The target is a DUF2493 domain-containing protein from Planctomycetota.

Target sequence: MKTIIAGSRSIARISSRRWDYDQLATILNTAIAESGFKTTEVISGGAGGPDRAGEQWAARNGVPITVIKPDWKLGRGAGLIRNRELAAVGEALIALHDGESTGTQDMIDHMKAAGRPVHVVVLTA

Starting minibinder sequence: SQKERDDAEVLKTARGIARDLRKNGATNDLLDIAYDFLQRIRESGKFEGVFPELERIVREAIRAAQ

Computed backbone of the complex, before any changes:
């Protein structure tokens, strides 16, 4: 299936609780296994943190990557518009959630409302 | 021209992000938007002429909101 791998870049940001990319790789491997998703393509929003970890997983596992980046000419809501484009292509979602991100929660809510499989991993200190 | 319109639109976006930061504070959500905006614009290579101003607008707002 085409799996969206998403989450807040704050998970990897230096100014807050951070997981390095080796730790994110381990967390993501576990999340994919626990989801039961047979991931044959990764759909990424192209941001840092979980999005990047998803791209790295696809590269390591030899699966195709589709990256859909925001068009910032559309305004400060460009990320939400891009998330709708992710949902148009992706069949399932794995979300690495800091427990607070409204952008990550919006993605989760949208996929659930569309009846699509969602696996959420909450990362706290 | 199209370039001038595109530059104006991303300047408008930067000012919108800055307004939100000053109004609501440097929340993790707004910081994610701000840093992703700057990263995307820089990586595109299409906005090099206006990027110093975009960066100044956003980073000054982050400083003010902390």
């Amino acid at each position: 299936m085409k799996t969206i791998i998403a989450g807040s870049r704050s998970i990897a940001r230096i100014s807050s609780r951070r997981w390095d990319y080796d730790q994110l790789a381990t967390i993501l491997n576990t999340a994919i296994a626990e989801s039961g998703f047979k991931t044959t393509e990764v759909i990424s929003g192209g941001a840092g943190g979980p999005d990047r970890a998803g791209e790295q997983w696809a590269a390591r596992n030899g699966v195709p990557i589709t990256v859909i980046k925001p068009d910032w000419k559309l305004g400060r809501g460009a990320g939400l518009i891009r998330n709708r484009e992710l949902a148009a292509v992706g069949e399932a979602l794995i979300a690495l959630h800091d427990g607070e991100s409204t952008g990550t929660q919006d993605m989760i809510d949208h996929m659930k409302a569309a009846g699509r499989p969602v696996h959420v991993v909450v990362l706290t200190a | 021209s199209q370039k001038e319109r595109d530059d104006a639109e991303v300047l408008k976006t930067a000012r919108g992000i800055a307004r939100d930061l000053r109004k609501n504070g440097a929340t993790n959500d707004l910081l994610d938007i701000a840093y992703d905006f700057l990263q995307r614009i820089r990586e595109s290579g299409k906005f090099e002429g206006v990027f110093p101003e975009l960066e100044r607008i956003v980073r000054e707002a982050i400083r003010a909101a902390q």

All structures here are models, and every effect on binding is computed from them, not measured.

The first mutant, p.Phe37Met, is predicted to destabilize the complex severely relative to the starting binder, which serves as the reference. Phe37, on binder helix 2, lies against target Trp72, and with methionine there the binder has no reliable placement. A flexible thioether is probably a poor substitute for a flat, rigid ring beside the indole.

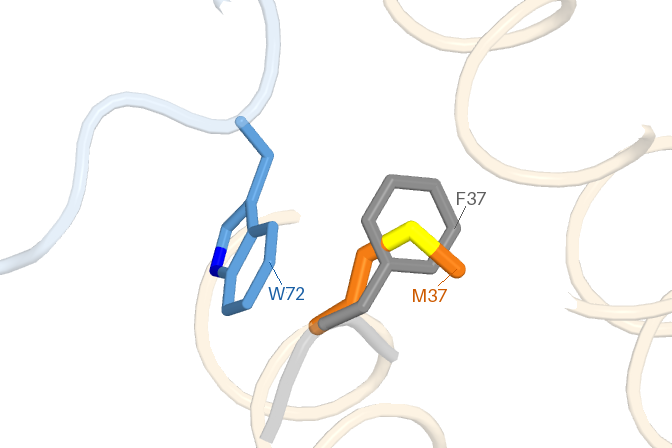
The p.Phe37Met swap beside target Trp72, with the old side chain in gray, the new one in orange and the target in blue. Here and below, any dashes link polar atoms that lie close in one sampled model; the text goes by what most predictions agree on, which may be fewer bonds.

On binder helix 1, p.Val10Asp gives a large predicted loss. Valine rests against target Lys73, whereas the aspartate mutant cannot be docked with confidence. An acid near a lysine may look attractive, but this spot seems to need nonpolar contact, perhaps with the lysine's hydrocarbon stem.

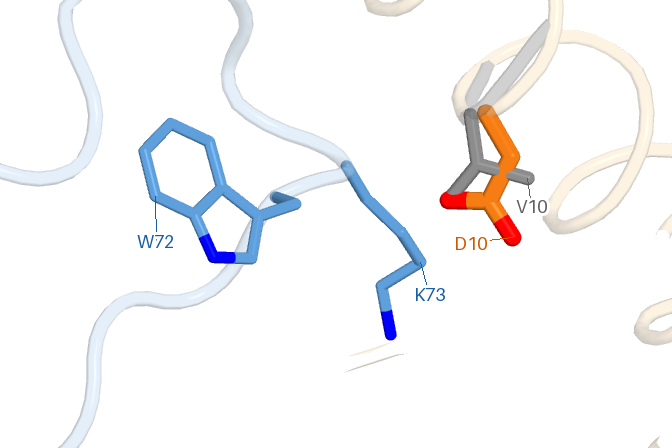
The p.Val10Asp mutant overlaid on the reference pose, with target Trp72 and Lys73.

The swap p.Asp29Leu is predicted to destabilize the complex strongly. Asp29, on binder helix 2, sits against target Thr102 and hydrogen bonds to both its backbone and its side chain. Leucine has a similar branched shape but no polar atoms in its side chain, which may be why no convincing bound model emerges.

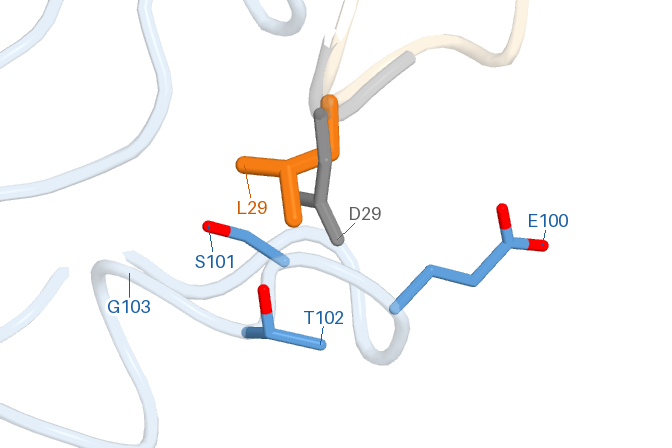
The p.Asp29Leu mutant overlaid on the reference pose, with target Glu100, Ser101, Thr102 and Gly103.

A large predicted loss follows p.Thr13Tyr. From binder helix 1, threonine hydrogen bonds to the backbone of target Trp72 and Gly75 and nestles against that glycine. The mutant's binding mode is uncertain. Tyrosine keeps a hydroxyl but carries it on the far side of a ring, likely too bulky for so close an approach to the target's main chain.

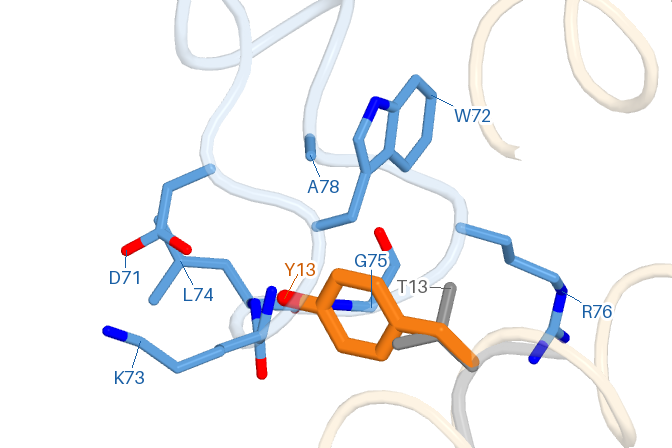
The p.Thr13Tyr mutant superposed on the reference pose, near target Trp72, Lys73, Gly75 and Arg76.

With p.Leu31Trp, the complex is predicted to be greatly destabilized. Leu31, on binder helix 2, only grazes target Arg13, yet the tryptophan mutant has no dependable bound arrangement. An indole can stack on an arginine in principle, but nothing here supports that, and the faint original contact does not explain the loss.

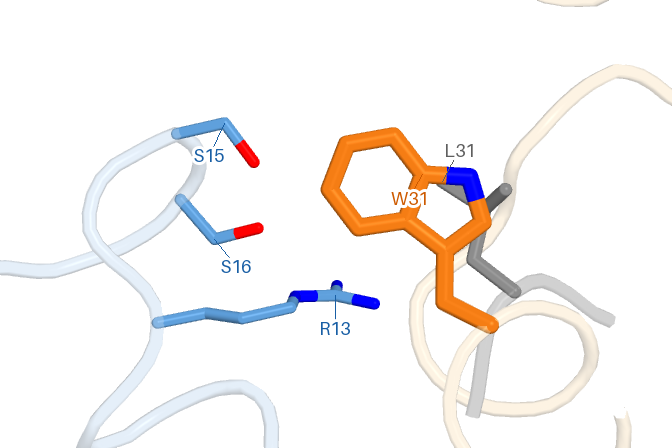
The p.Leu31Trp swap with target Arg13, Ser15 and Ser16.

Back at binder position 37, p.Phe37Tyr brings a large predicted loss. The ring that meets target Trp72 in the reference is retained, but the binder can no longer be placed confidently. The only addition is a hydroxyl, which suggests that the site has little tolerance for extra length or polarity.

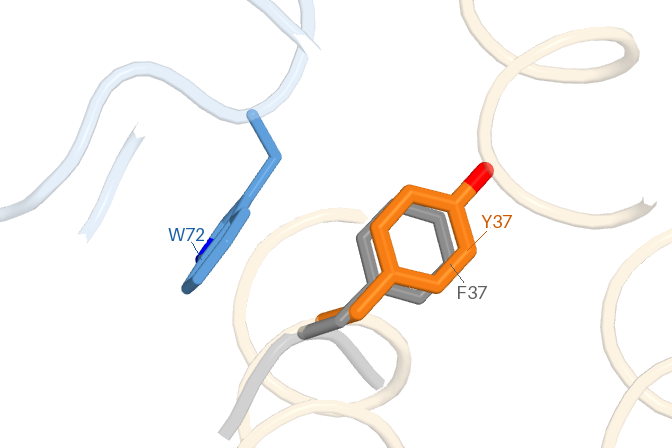
The p.Phe37Tyr swap next to target Trp72.

The mutant p.Asp32Glu is predicted to destabilize the complex sharply. Asp32, on binder helix 2, hydrogen bonds to target Ser8 and leans on target Arg9, while glutamate yields no trustworthy model of the interface. Since the charge is unchanged, reach probably matters: an extra methylene may push the carboxylate past its partners.

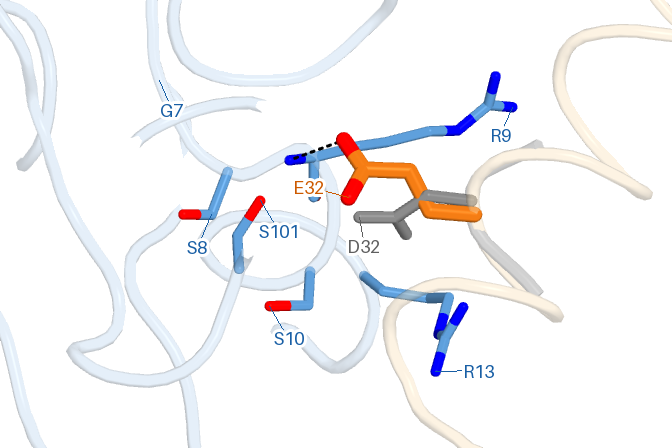
The p.Asp32Glu swap among target Ser8, Arg9, Ser10 and their neighbors.

For p.Leu31Tyr, the outcome is a large predicted loss. The glancing contact of binder Leu31 with target Arg13 gives way to an unresolved binding mode, as it does with tryptophan. The contacts offer no clear cause, although leucine may suit the binder's own helix packing better than either aromatic residue.

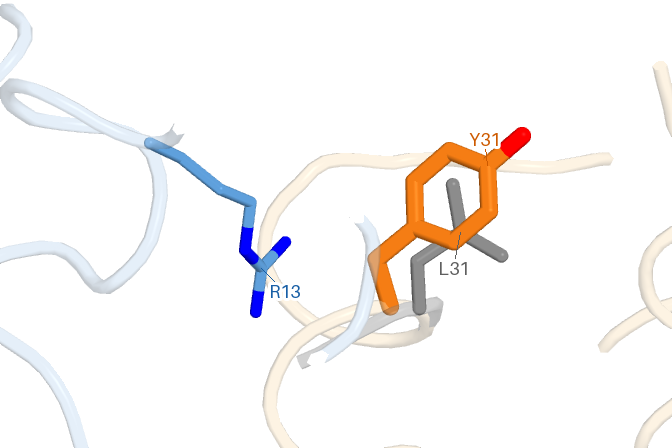
The p.Leu31Tyr swap beside target Arg13.

The swap p.Gly16Glu is predicted to stabilize the complex greatly, and this mutant becomes the reference. Glycine, on binder helix 1, scarcely reaches target Arg76, whereas glutamate hydrogen bonds to that residue's backbone. Elsewhere, binder Ile41 now meets target Trp72, binder Glu43 forms a salt bridge with target Lys69, and binder Arg19 no longer sits near the like charge of target Arg76. Binder Arg40 gives up its hydrogen bond to the backbone of target Gly46. The gain need not come from the glutamate's own bond: glycine favors helices poorly, so replacing it may steady helix 1 and help the whole face settle.

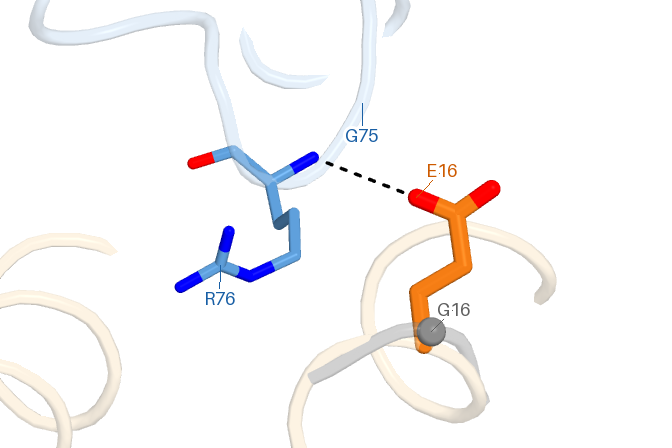
The p.Gly16Glu swap with target Gly75 and Arg76.

Against this new reference, p.Asn28His produces a large predicted loss. Asn28, on binder helix 2, touches target Ser10 and hydrogen bonds to target Arg13, while histidine only brushes target Ser10 and Glu100. Binder Tyr35 also loses contact with target Arg9. Binder Asp36 gains contact with target Trp72 and binder Arg40 regains its bond to the target Gly46 backbone, but these do not compensate. The smaller amide appears to fit this polar edge better than a ring.

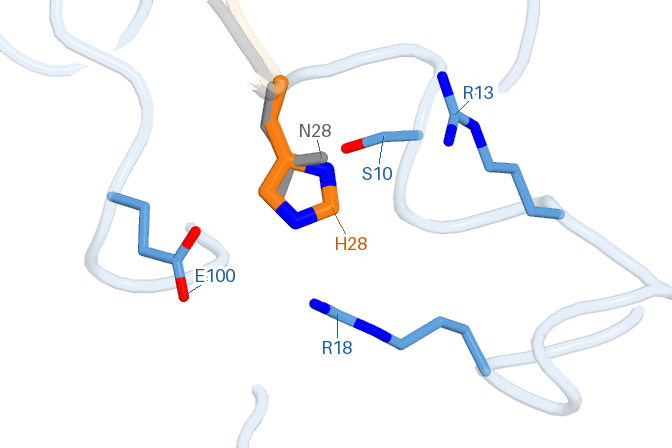
The p.Asn28His swap with target Ser10, Arg13, Arg18 and Glu100.

Introducing p.Phe37Val is predicted to destabilize the complex heavily. With the binder's phenyl ring gone from beside target Trp72, no credible docking remains. Valine is nonpolar but short, and its beta branching is unfavorable in helices. Taken with methionine and tyrosine, it points to a need for phenylalanine's particular shape as well as its hydrophobicity.

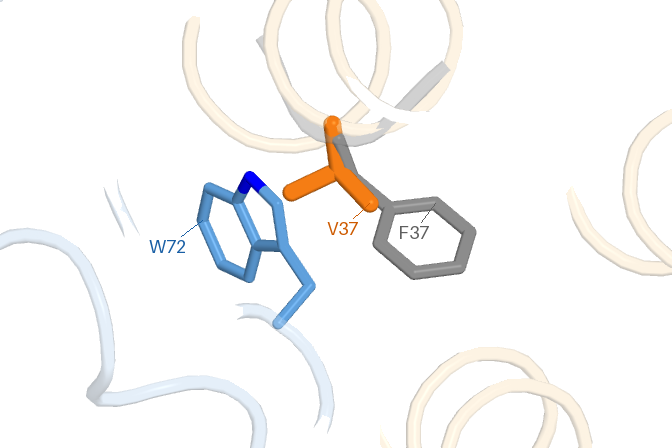
The p.Phe37Val mutant overlaid on the reference pose, with target Trp72.

The mutant p.Glu9Ala gives a predicted gain and is carried forward, with Glu16, as the reference. At this position on binder helix 1, both glutamate and alanine lie against target Lys73, so the contacts do not account for the difference. The glutamate makes no salt bridge there, and alanine may keep the useful contact while favoring the helix and costing less to desolvate.

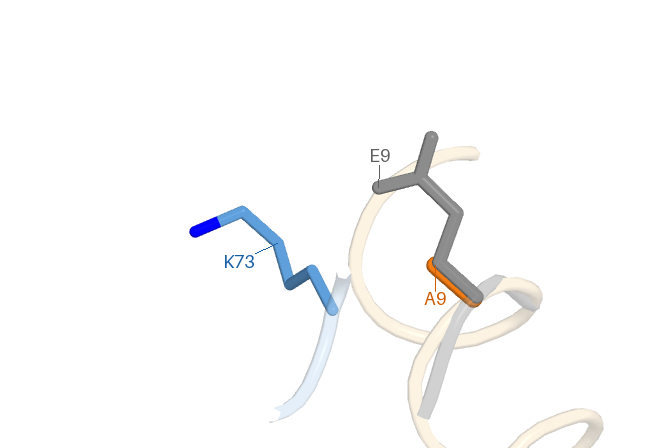
The p.Glu9Ala swap beside target Lys73.

A large predicted loss accompanies p.Thr13Trp. Binder Thr13 still bonds to the backbone of target Trp72 and Gly75 in the reference, and with tryptophan the binder's position becomes uncertain. As with tyrosine, the likely problem is a large ring where a short hydroxyl-bearing side chain fits closely.

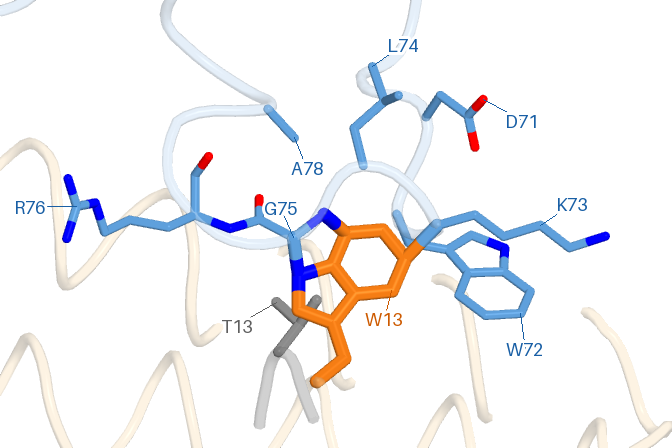
The p.Thr13Trp swap near target Trp72, Lys73, Gly75 and Arg76.

On binder helix 2, p.Arg40His is predicted to stabilize the complex, and it joins Ala9 and Glu16 in the reference. Arginine contacts target Lys69 and Trp72 but holds its positive charge close to the lysine. Histidine keeps those contacts, adds target Pro70, and hydrogen bonds to target Trp72 and the Gly46 backbone. Binder Asp36 also comes against target Ala47 and bonds to the backbone of target Gly48. A compact, mostly neutral ring plausibly relieves the repulsion while placing its nitrogens within reach of polar partners.

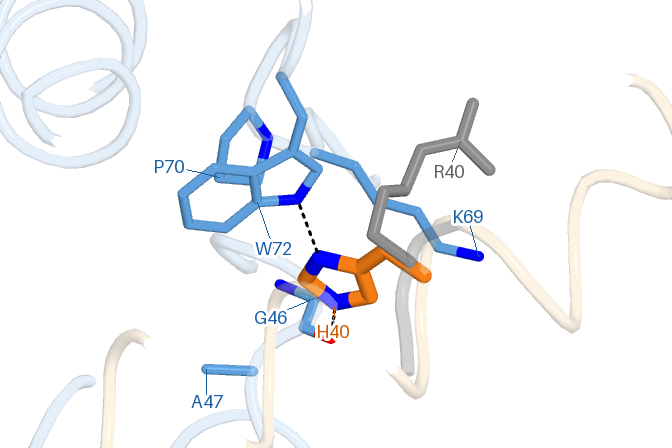
The p.Arg40His swap among target Gly46, Ala47, Lys69, Pro70 and Trp72.

The swap p.Glu16Asp leaves predicted stability about the same, so the reference keeps glutamate. Binder Glu16 lies along target Arg76 and bonds to its backbone, while the shorter aspartate makes only marginal contact. That this costs so little suggests the hydrogen bond is dispensable, at least in this background.

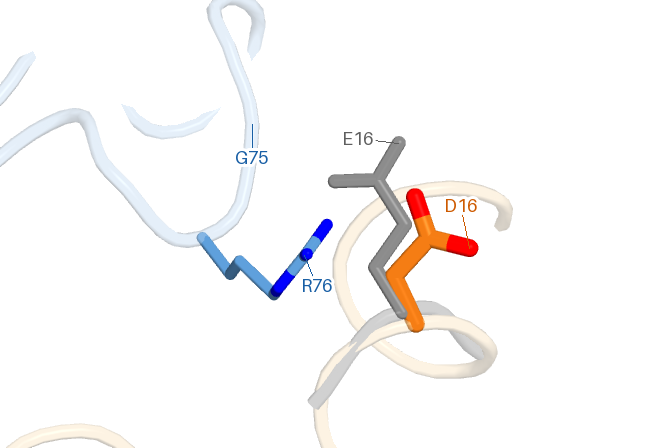
The p.Glu16Asp swap with target Gly75 and Arg76.

With p.Glu16His, the predicted effect is essentially neutral, and the reference stands. Histidine stays against target Arg76 without the backbone bond, and binder Ile17 loses its contact with that arginine. Glutamate, aspartate and histidine fare alike despite differences in charge and shape, consistent with the earlier gain coming mainly from replacing glycine.

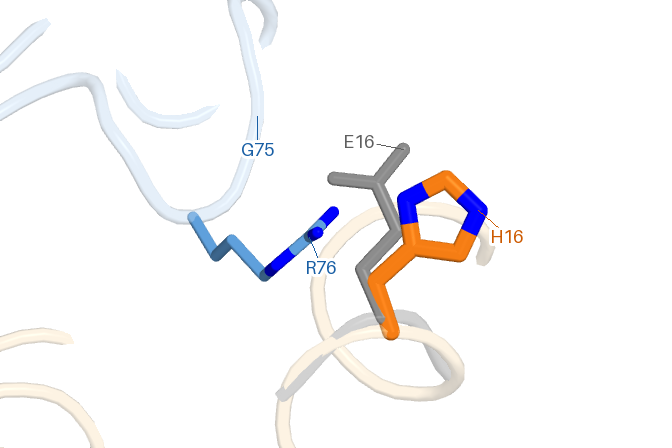
The p.Glu16His swap with target Gly75 and Arg76.

The best-ranked design overall is p.Glu9Ala/p.Gly16Glu/p.Arg40His, a large predicted gain over the start, with a confidently modeled interface.

Its sequence: SQKERDDAAVLKTAREIARDLRKNGATNDLLDIAYDFLQHIRESGKFEGVFPELERIVREAIRAAQ

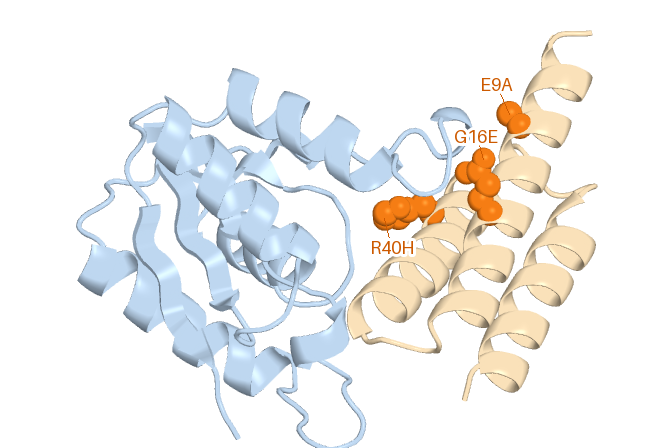
The whole p.Glu9Ala/p.Gly16Glu/p.Arg40His complex, with the target in pale blue, the binder in pale orange and the swapped side chains as orange spheres.

The predictions favor a binder that surrounds target Trp72 with Ile33, Phe37, His40 and Ile41 from helix 2. Phenylalanine is preferred at binder position 37 over methionine, tyrosine and valine. At position 40, near target Lys69, a compact hydrogen-bonding ring is preferred to a long cation, and binder Glu43 supplies the lysine's countercharge. Earlier in that helix, the models favor short polar side chains: binder Asn28 and Asp32 by target Ser10, and binder Asp29 at target Thr102. Binder Tyr35, Asp36 and Gln39 engage target Arg9, though, like Ile33, Ile41 and Glu43, they are not tested by swaps.

On binder helix 1, the predictions favor small nonpolar Ala9 and Val10 against target Lys73, and Thr13 against the backbone of target Trp72 and Gly75. Binder position 16 accepts glutamate, aspartate or histidine beside target Arg76, which also forms a salt bridge with the untested binder Asp20. The binder choices they disfavor are glycine at 16, aspartate at 10, large aromatics at 13 or 31, histidine at 28, leucine at 29 and a longer acid at 32.